The target is bacterial ribosomal RNA small subunit methyltransferase D, an enzyme that methylates 16S ribosomal RNA. The site is a mostly helical surface where leucines and a proline lie among charged side chains.

Target sequence: MPKRRKFTDLKPTTGLVKNALFNILGDISELRFLDLFAGTGQIGLEAERRGAFVVFVEINKKRANEIKKKTKKGKVYTGDVLKVLPRLGEFEIIFADPPYGYQNYKLLLELGQSNLSEGGLFIVEHFKKTDLKPLTPEGLEVEEERTYGDTVLTFFRKKEG

The starting design is a helical minibinder of 88 residues: EELMNFEELIDAIYEEREEEIDRLLDEALSQSELVQRVYVLFYQRIIKEMKRRGRISREEMRERFESTLERVREAMRREREESGEEEQ

Predicted complex (target, then binder):
């Protein structure tokens, strides 16, 4: 069966990318984890399995409701990430997997840096040709980029200050 | 640059009219990059301050809107300068 991905559909994070992410993050037990553009909740549910306290944000009500059924203790917000973030507190880890063609990376990073605790990590999964480094707001710095085929994980660290 | 009437957002926040806040933010998100960034970042600042201090006067909200506008304009100017310098 041909694998038909995704530019018009929900793009699930591949198992390779998920495994790489959590391998890099290490022990996240009892940390606050924010799963933005949560989709099926694959990333946030895995973080919860690893002991994190997870908040999910997903704009599609059906998908958000499915996450609510699956999470044991997580909080699920149905809504636009850019409207929900201002109402949220701080997290040690924020993960974002915006849909293909997303146009608001700059505002996403600018807004979300205020949702990071000191030393927190904002991770964005994105297409390799969408270079996020020039979009880095003053409060963040790029700590690392990892490439997996056409997918990049860019790790932004909150600056002390 | 072209801004929506930000006084409507200030009034909606002050009077805790949540549906109106949501509508105004949706409207702002359909506008220019400047409007999107100023409105959403202003809203974030006010909500955080209200959680810390309780109510904020309309006049202080205006001051913070203007401060946010100035910060966003400066950030956008720097962003244009950084991208322009690579084209020599």
């Amino acid at each position: 069966m041909p694998k038909r991905r995704k530019f018009t559909d929900l793009k699930p994070t591949t198992g390779l990318v998920k495994n790489a992410l959590f391998n890099i993050l290490g022990d996240i037990s009892e940390l606050r984890f924010l799963d933005l553009f949560a989709g099926t909740g694959q990333i946030g549910l895995e973080a919860e399995r690893r002991g994190a306290f997870v908040v999910f944000v997903e704009i599609n009500k059906k998908r958000a409701n499915e996450i609510k059924k699956k999470t044991k203790k997580g909080k699920v917000y149905t809504g636009d990430v850019l409207k929900v973030l201002p109402r949220l507190g701080e997290f040690e880890i924020i993960f974002a997997d915006p849909p293909y063609g997303y146009q608001n990376y700059k505002l996403l990073l600018e807004l979300g840096q205020s949702n990071l605790s000191e030393g927190g990590l904002f991770i964005v999964e994105h297409f390799k040709k969408t270079d996020l480094k020039p979009l880095t707001p003053e409060g963040l710095e790029v700590e690392e980029e990892r490439t997996y085929g056409d997918t990049v994980l860019t790790f932004f660290r909150k600056k002390e200050g | 640059e072209e801004l929506m009437n930000f006084e409507e957002l200030i009034d909606a926040i002050y009077e805790e009219r949540e549906e109106e806040i949501d509508r105004l933010l949706d409207e702002a998100l359909s506008q220019s990059e400047l409007v999107q960034r100023v409105y959403v970042l202003f809203y974030q600042r006010i909500i955080k301050e209200m959680k810390r201090r309780g109510r904020i006067s309309r006049e202080e909200m205006r001051e913070r809107f203007e401060s946010t506008l100035e910060r966003v304009r400066e950030a956008m100017r720097r962003e244009r300068e950084e991208s322009g310098e690579e084209e020599q």

All structures and binding outcomes here are computed predictions, and none comes from an assay. Each step makes one swap in the baseline, the best design so far, and is judged against it.

## Step 1: Arg37Lys

Binder Arg37, in helix 3, forms a salt bridge with target Glu110 and lies against target Lys106 and Leu107. What happens with lysine there?

Result: Predicted affinity is far lower, and the binder cannot be placed reliably. Lysine keeps the charge, so arginine's reach or its flat guanidinium group probably matters.

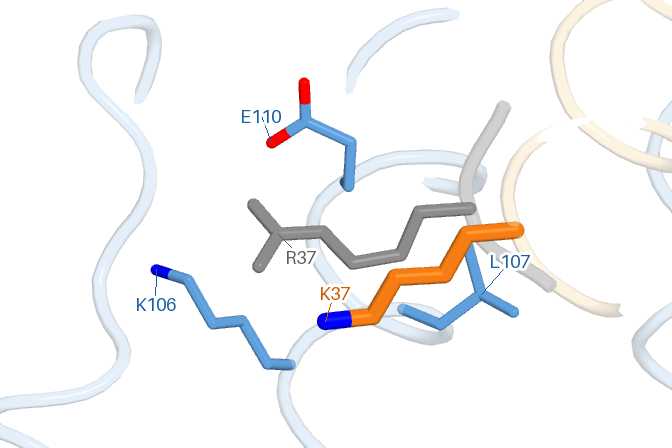
Arg37Lys, with the old side chain in gray, the new one in orange, and target Lys106, Leu107 and Glu110 in blue. Throughout, dashed lines are the polar contacts of just the one model drawn; some don't hold up in repeat predictions, and the text doesn't count them.

## Step 2: Lys51Arg

Farther along helix 3, binder Lys51 donates a hydrogen bond to the backbone of target Arg87. How does arginine compare?

Result: The design is predicted to bind more tightly and becomes the baseline. Arg51 makes the same bond, so the contacts do not explain the gain, though arginine may offer better bonding geometry.

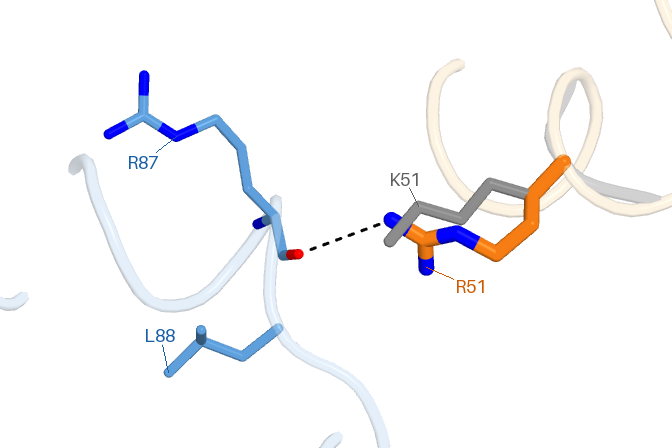
Lys51Arg beside target Arg87 and Leu88.

## Step 3: Leu29Tyr

In helix 2, binder Leu29 rests against target Leu82 and Lys83. What does tyrosine do in its place?

Result: The variant is predicted to bind much more weakly, with no dependable arrangement on the target. The larger, rigid ring may not fit the space that leucine fills.

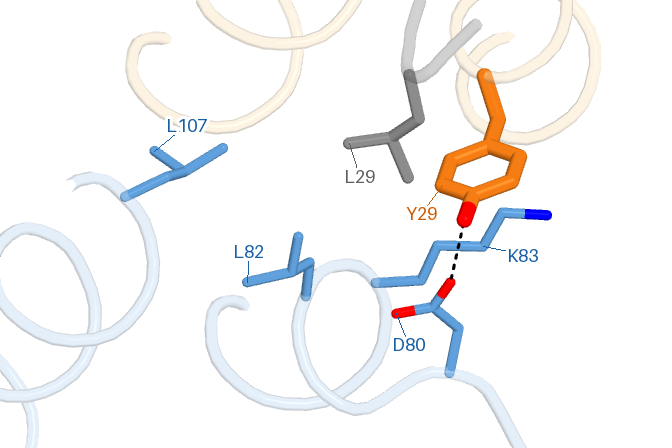
Leu29Tyr with target Asp80, Leu82, Lys83 and Leu107.

## Step 4: Arg37His

Binder Arg37 pairs with target Glu110 but also sits near the like charge of target Lys106. What follows from a swap to the mostly neutral histidine?

Result: Predicted affinity is lower. His37 touches only target Leu107, and losing the salt bridge probably costs more than any relief from repulsion returns.

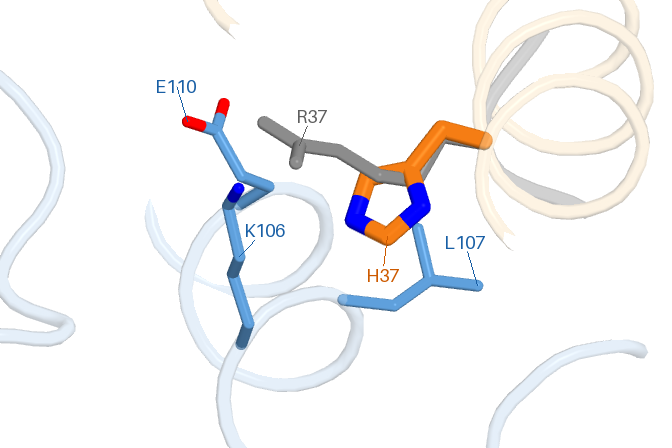
Arg37His near target Lys106, Leu107 and Glu110.

## Step 5: Gln36His

Binder Gln36, in helix 3, only grazes target Asn104 and Leu107. What if it becomes histidine?

Result: The swap leaves predicted affinity far lower and the binder's placement uncertain. Glutamine's faint contacts do not account for so large a loss.

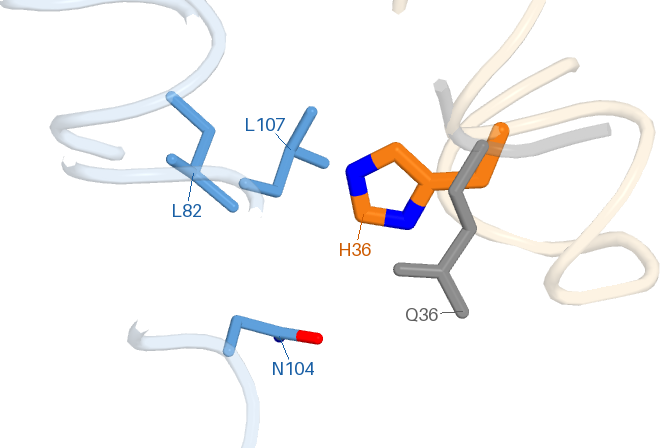
Gln36His with target Leu82, Asn104 and Leu107.

## Step 6: Leu41Glu

Binder Leu41, in helix 3, nestles against target Leu107, Glu110 and Leu111. How does glutamate fare there?

Result: This design is predicted to bind far more weakly, and no trustworthy complex emerges. A negative charge is probably costly beside the target's leucines and its acidic Glu110.

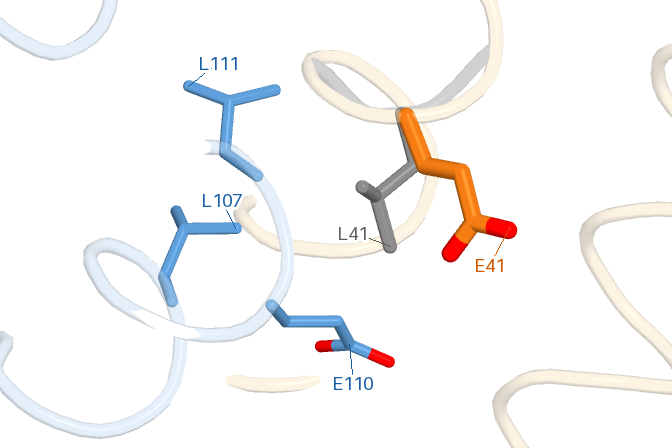
Leu41Glu laid onto the earlier design's pose, with target Leu107, Glu110 and Leu111.

## Step 7: Val40Leu

Binder Val40, also in helix 3, meets target Leu107 and Leu111. What comes of lengthening it to leucine?

Result: Predicted affinity is higher, and Val40Leu joins Lys51Arg in the baseline. Leu40 touches the same target leucines, while binder Leu41 loses contact with Leu107. The longer side chain may fill this nonpolar patch better, and leucine generally suits a helix more than valine does.

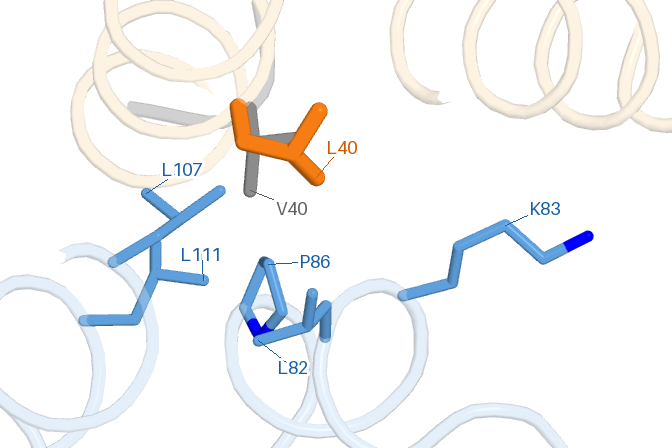
Val40Leu among target Leu82, Lys83, Pro86, Leu107 and Leu111.

## Step 8: Arg37Tyr

Binder Arg37 now leans on target Lys106 and still pairs with target Glu110. What is the effect of tyrosine?

Result: The variant is predicted to bind more weakly. Tyr37 contacts target Lys106 and Leu107 and hydrogen-bonds to the latter's backbone, but the salt bridge goes and binder Leu40 loses touch with Leu107. The new contacts apparently do not repay those losses.

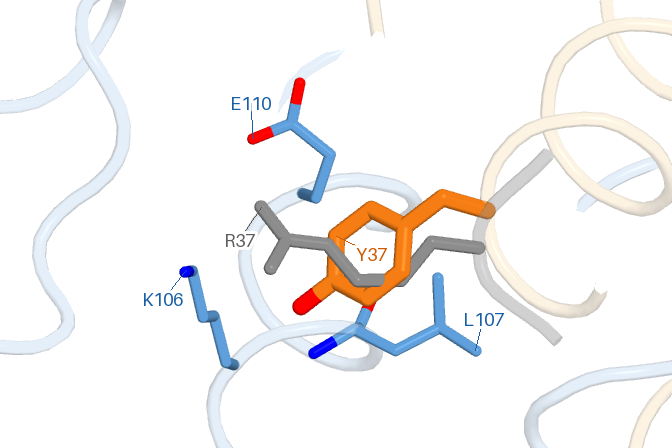
Arg37Tyr beside target Lys106, Leu107 and Glu110.

## Step 9: Tyr43Gln

In helix 3, binder Tyr43 lies against target Pro86 and hydrogen-bonds to target Arg87. What happens with glutamine, which is polar but has no ring?

Result: Predicted affinity is much lower. Gln43 scarcely reaches either residue, although binder Ile47 now meets Pro86. The lost contact between ring and proline is a likely cause.

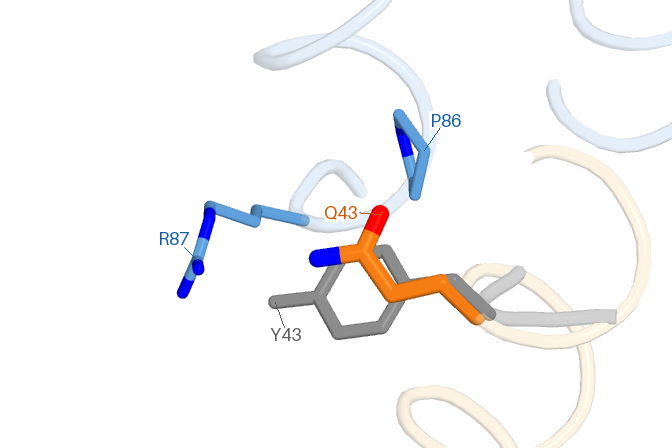
Tyr43Gln with target Pro86 and Arg87.

## Step 10: Leu41Phe

In the current baseline, binder Leu41 touches target Glu110 and Leu111. How does the larger phenylalanine compare?

Result: The design is predicted to bind far more weakly. Phe41 keeps those contacts and adds target Leu107, but binder Arg37 no longer rests on target Lys106. The ring may crowd its neighbours.

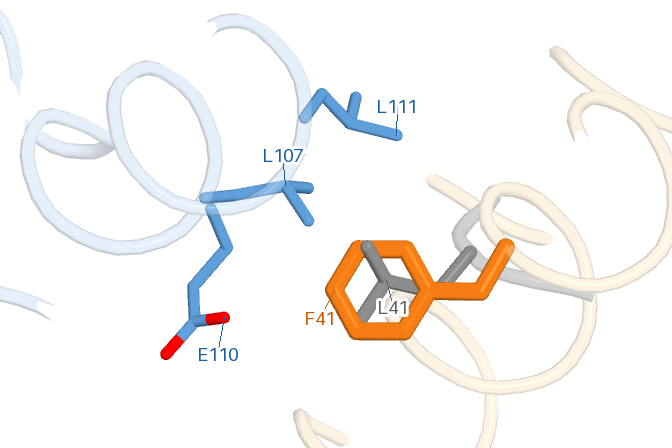
Leu41Phe near target Leu107, Glu110 and Leu111.

## Step 11: Tyr43Phe

Binder Tyr43 offers its ring to target Pro86 and a hydrogen bond to target Arg87. What if a swap to phenylalanine removes just the hydroxyl?

Result: Predicted affinity is about the same, and the baseline keeps tyrosine. Phe43 sits against both residues without the hydrogen bond. Taken with Tyr43Gln, this suggests that the ring does most of the work.

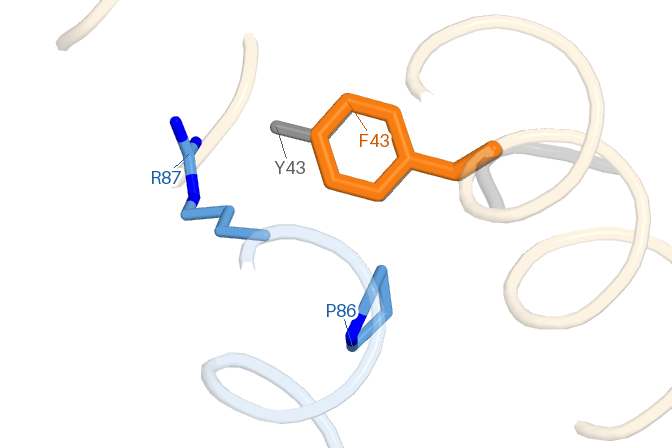
Tyr43Phe beside target Pro86 and Arg87.

## Step 12: Gln44Leu

Binder Gln44, in helix 3, touches target Pro86 and Leu111, and hydrogen-bonds to target Ser114 and the Leu111 backbone. What does nonpolar leucine do here?

Result: With leucine, predicted affinity is far lower. Leu44 contacts the same residues but forms neither bond, while binder Arg51 gains one to the backbone of target Leu88. Covering the target's polar groups without pairing them is probably costly.

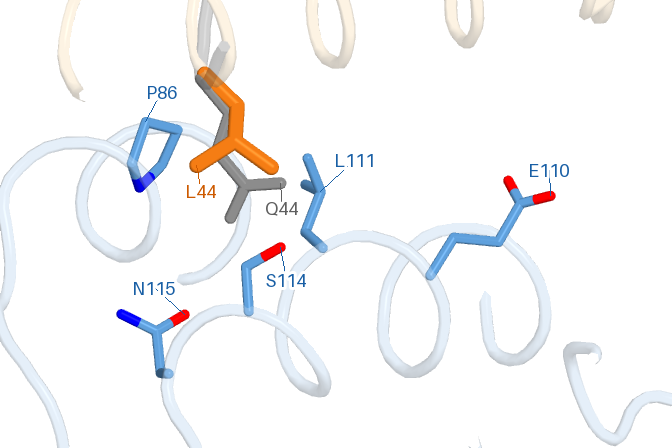
Gln44Leu among target Pro86, Glu110, Leu111, Ser114 and Asn115.

## Step 13: Asp26Pro

Binder Asp26, in helix 2, lies alongside target Lys83 and forms a salt bridge with it. What happens when it becomes proline?

Result: The variant is predicted to bind much more weakly, and its position on the target is unresolved. Proline removes the charge and tends to break helices, and either could be responsible.

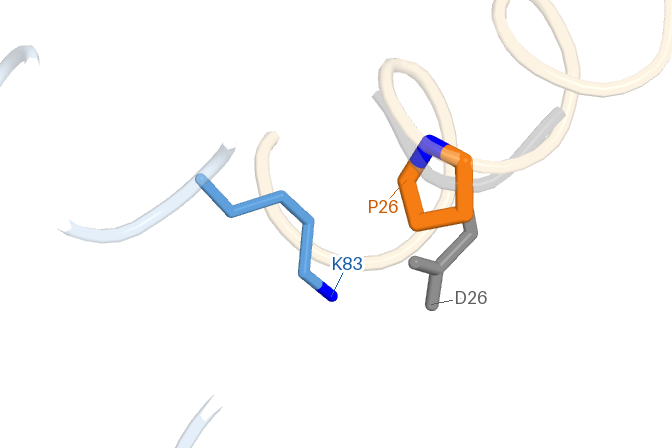
Asp26Pro laid onto the earlier design's pose, beside target Lys83.

## Step 14: Arg51Trp

Binder Arg51 now rests against target Arg87 as well as bonding to its backbone. How does tryptophan fare?

Result: Predicted affinity is far lower, with no convincing placement of the binder. The bulky ring probably cannot deliver a hydrogen bond to that backbone as flexible lysine and arginine do.

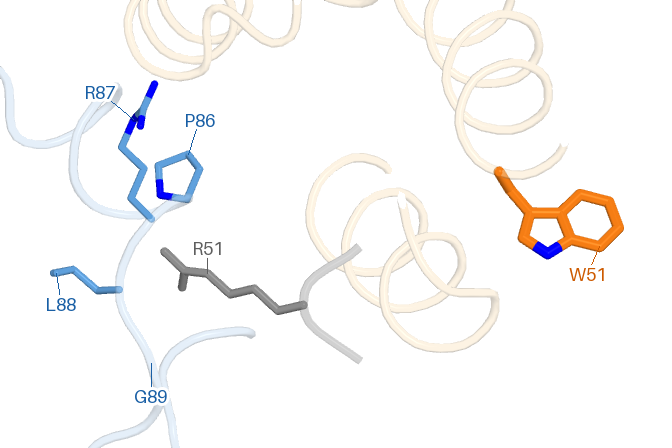
Arg51Trp laid onto the earlier design's pose, with target Pro86, Arg87, Leu88 and Gly89.

## Step 15: Lys48Leu

Binder Lys48, in helix 3, just brushes target Ser114. What follows from a swap to leucine?

Result: Predicted affinity is essentially unchanged, so lysine stays. Leu48 is just as marginal a contact, and binder Arg51 gains a hydrogen bond to the backbone of target Leu88 without evident benefit. Position 48 seems peripheral.

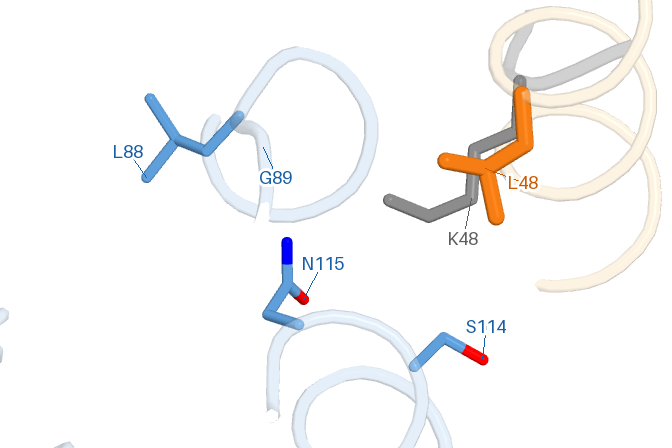
Lys48Leu with target Leu88, Gly89, Ser114 and Asn115.

## Step 16: Leu41Met

Binder Leu41 sets its branched side chain against target Glu110 and Leu111. What about unbranched methionine?

Result: The design is predicted to bind more weakly. Met41 keeps Glu110 but loses Leu111. Together with the glutamate and phenylalanine variants, this suggests that the position needs leucine's shape as well as its nonpolar character.

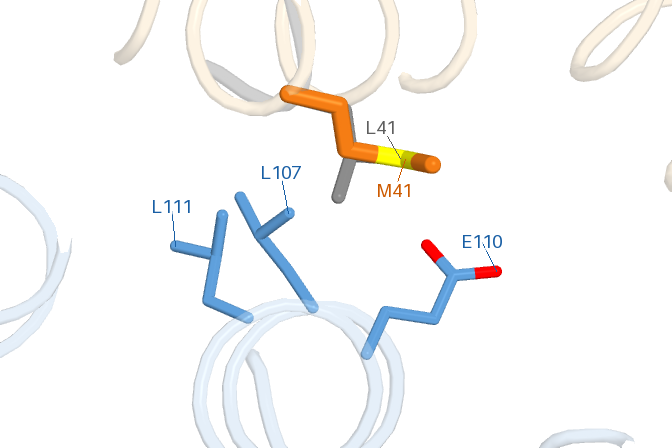
Leu41Met near target Leu107, Glu110 and Leu111.

## Which design comes out best?

The best design carries Lys51Arg and Val40Leu. It is predicted to bind far more tightly than the starting design, and its interface is modelled with confidence.

Final sequence: EELMNFEELIDAIYEEREEEIDRLLDEALSQSELVQRVYLLFYQRIIKEMRRRGRISREEMRERFESTLERVREAMRREREESGEEEQ

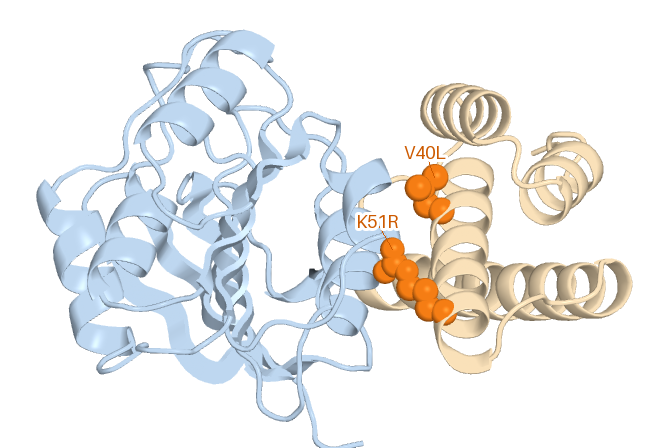
The whole final complex, with the target pale blue, the binder pale orange, and the side chains from Val40Leu and Lys51Arg as orange spheres.

## What does this target want from a binder?

The predictions favor a helix that lays closely fitted nonpolar side chains on the target's leucines and proline. In binder helix 3, that means leucine at 40 against target Leu107 and Leu111, leucine at 41 against target Glu110 and Leu111, and an aromatic ring at 43, tyrosine or phenylalanine, against target Pro86.

Around this core they favor specific polar partners: binder Arg37 for target Glu110, binder Gln44 for target Ser114 and the Leu111 backbone, and binder Arg51 for the backbone of target Arg87. Binder helix 2 surrounds target Lys83 with Asp22, Leu25, Asp26 and Leu29. Binder Glu18 and Glu79 pair with target Arg87 and Lys106 respectively, though no swap tests them.

The predictions argue against large rings at binder positions 29, 41 and 51, an acid or methionine at 41, proline at 26 and histidine at 36. They also disfavor giving up the arginine at 37, the ring at 43 or the hydrogen bonds at 44. Keeping a residue's charge or nonpolar character appears insufficient here unless its length and shape also fit.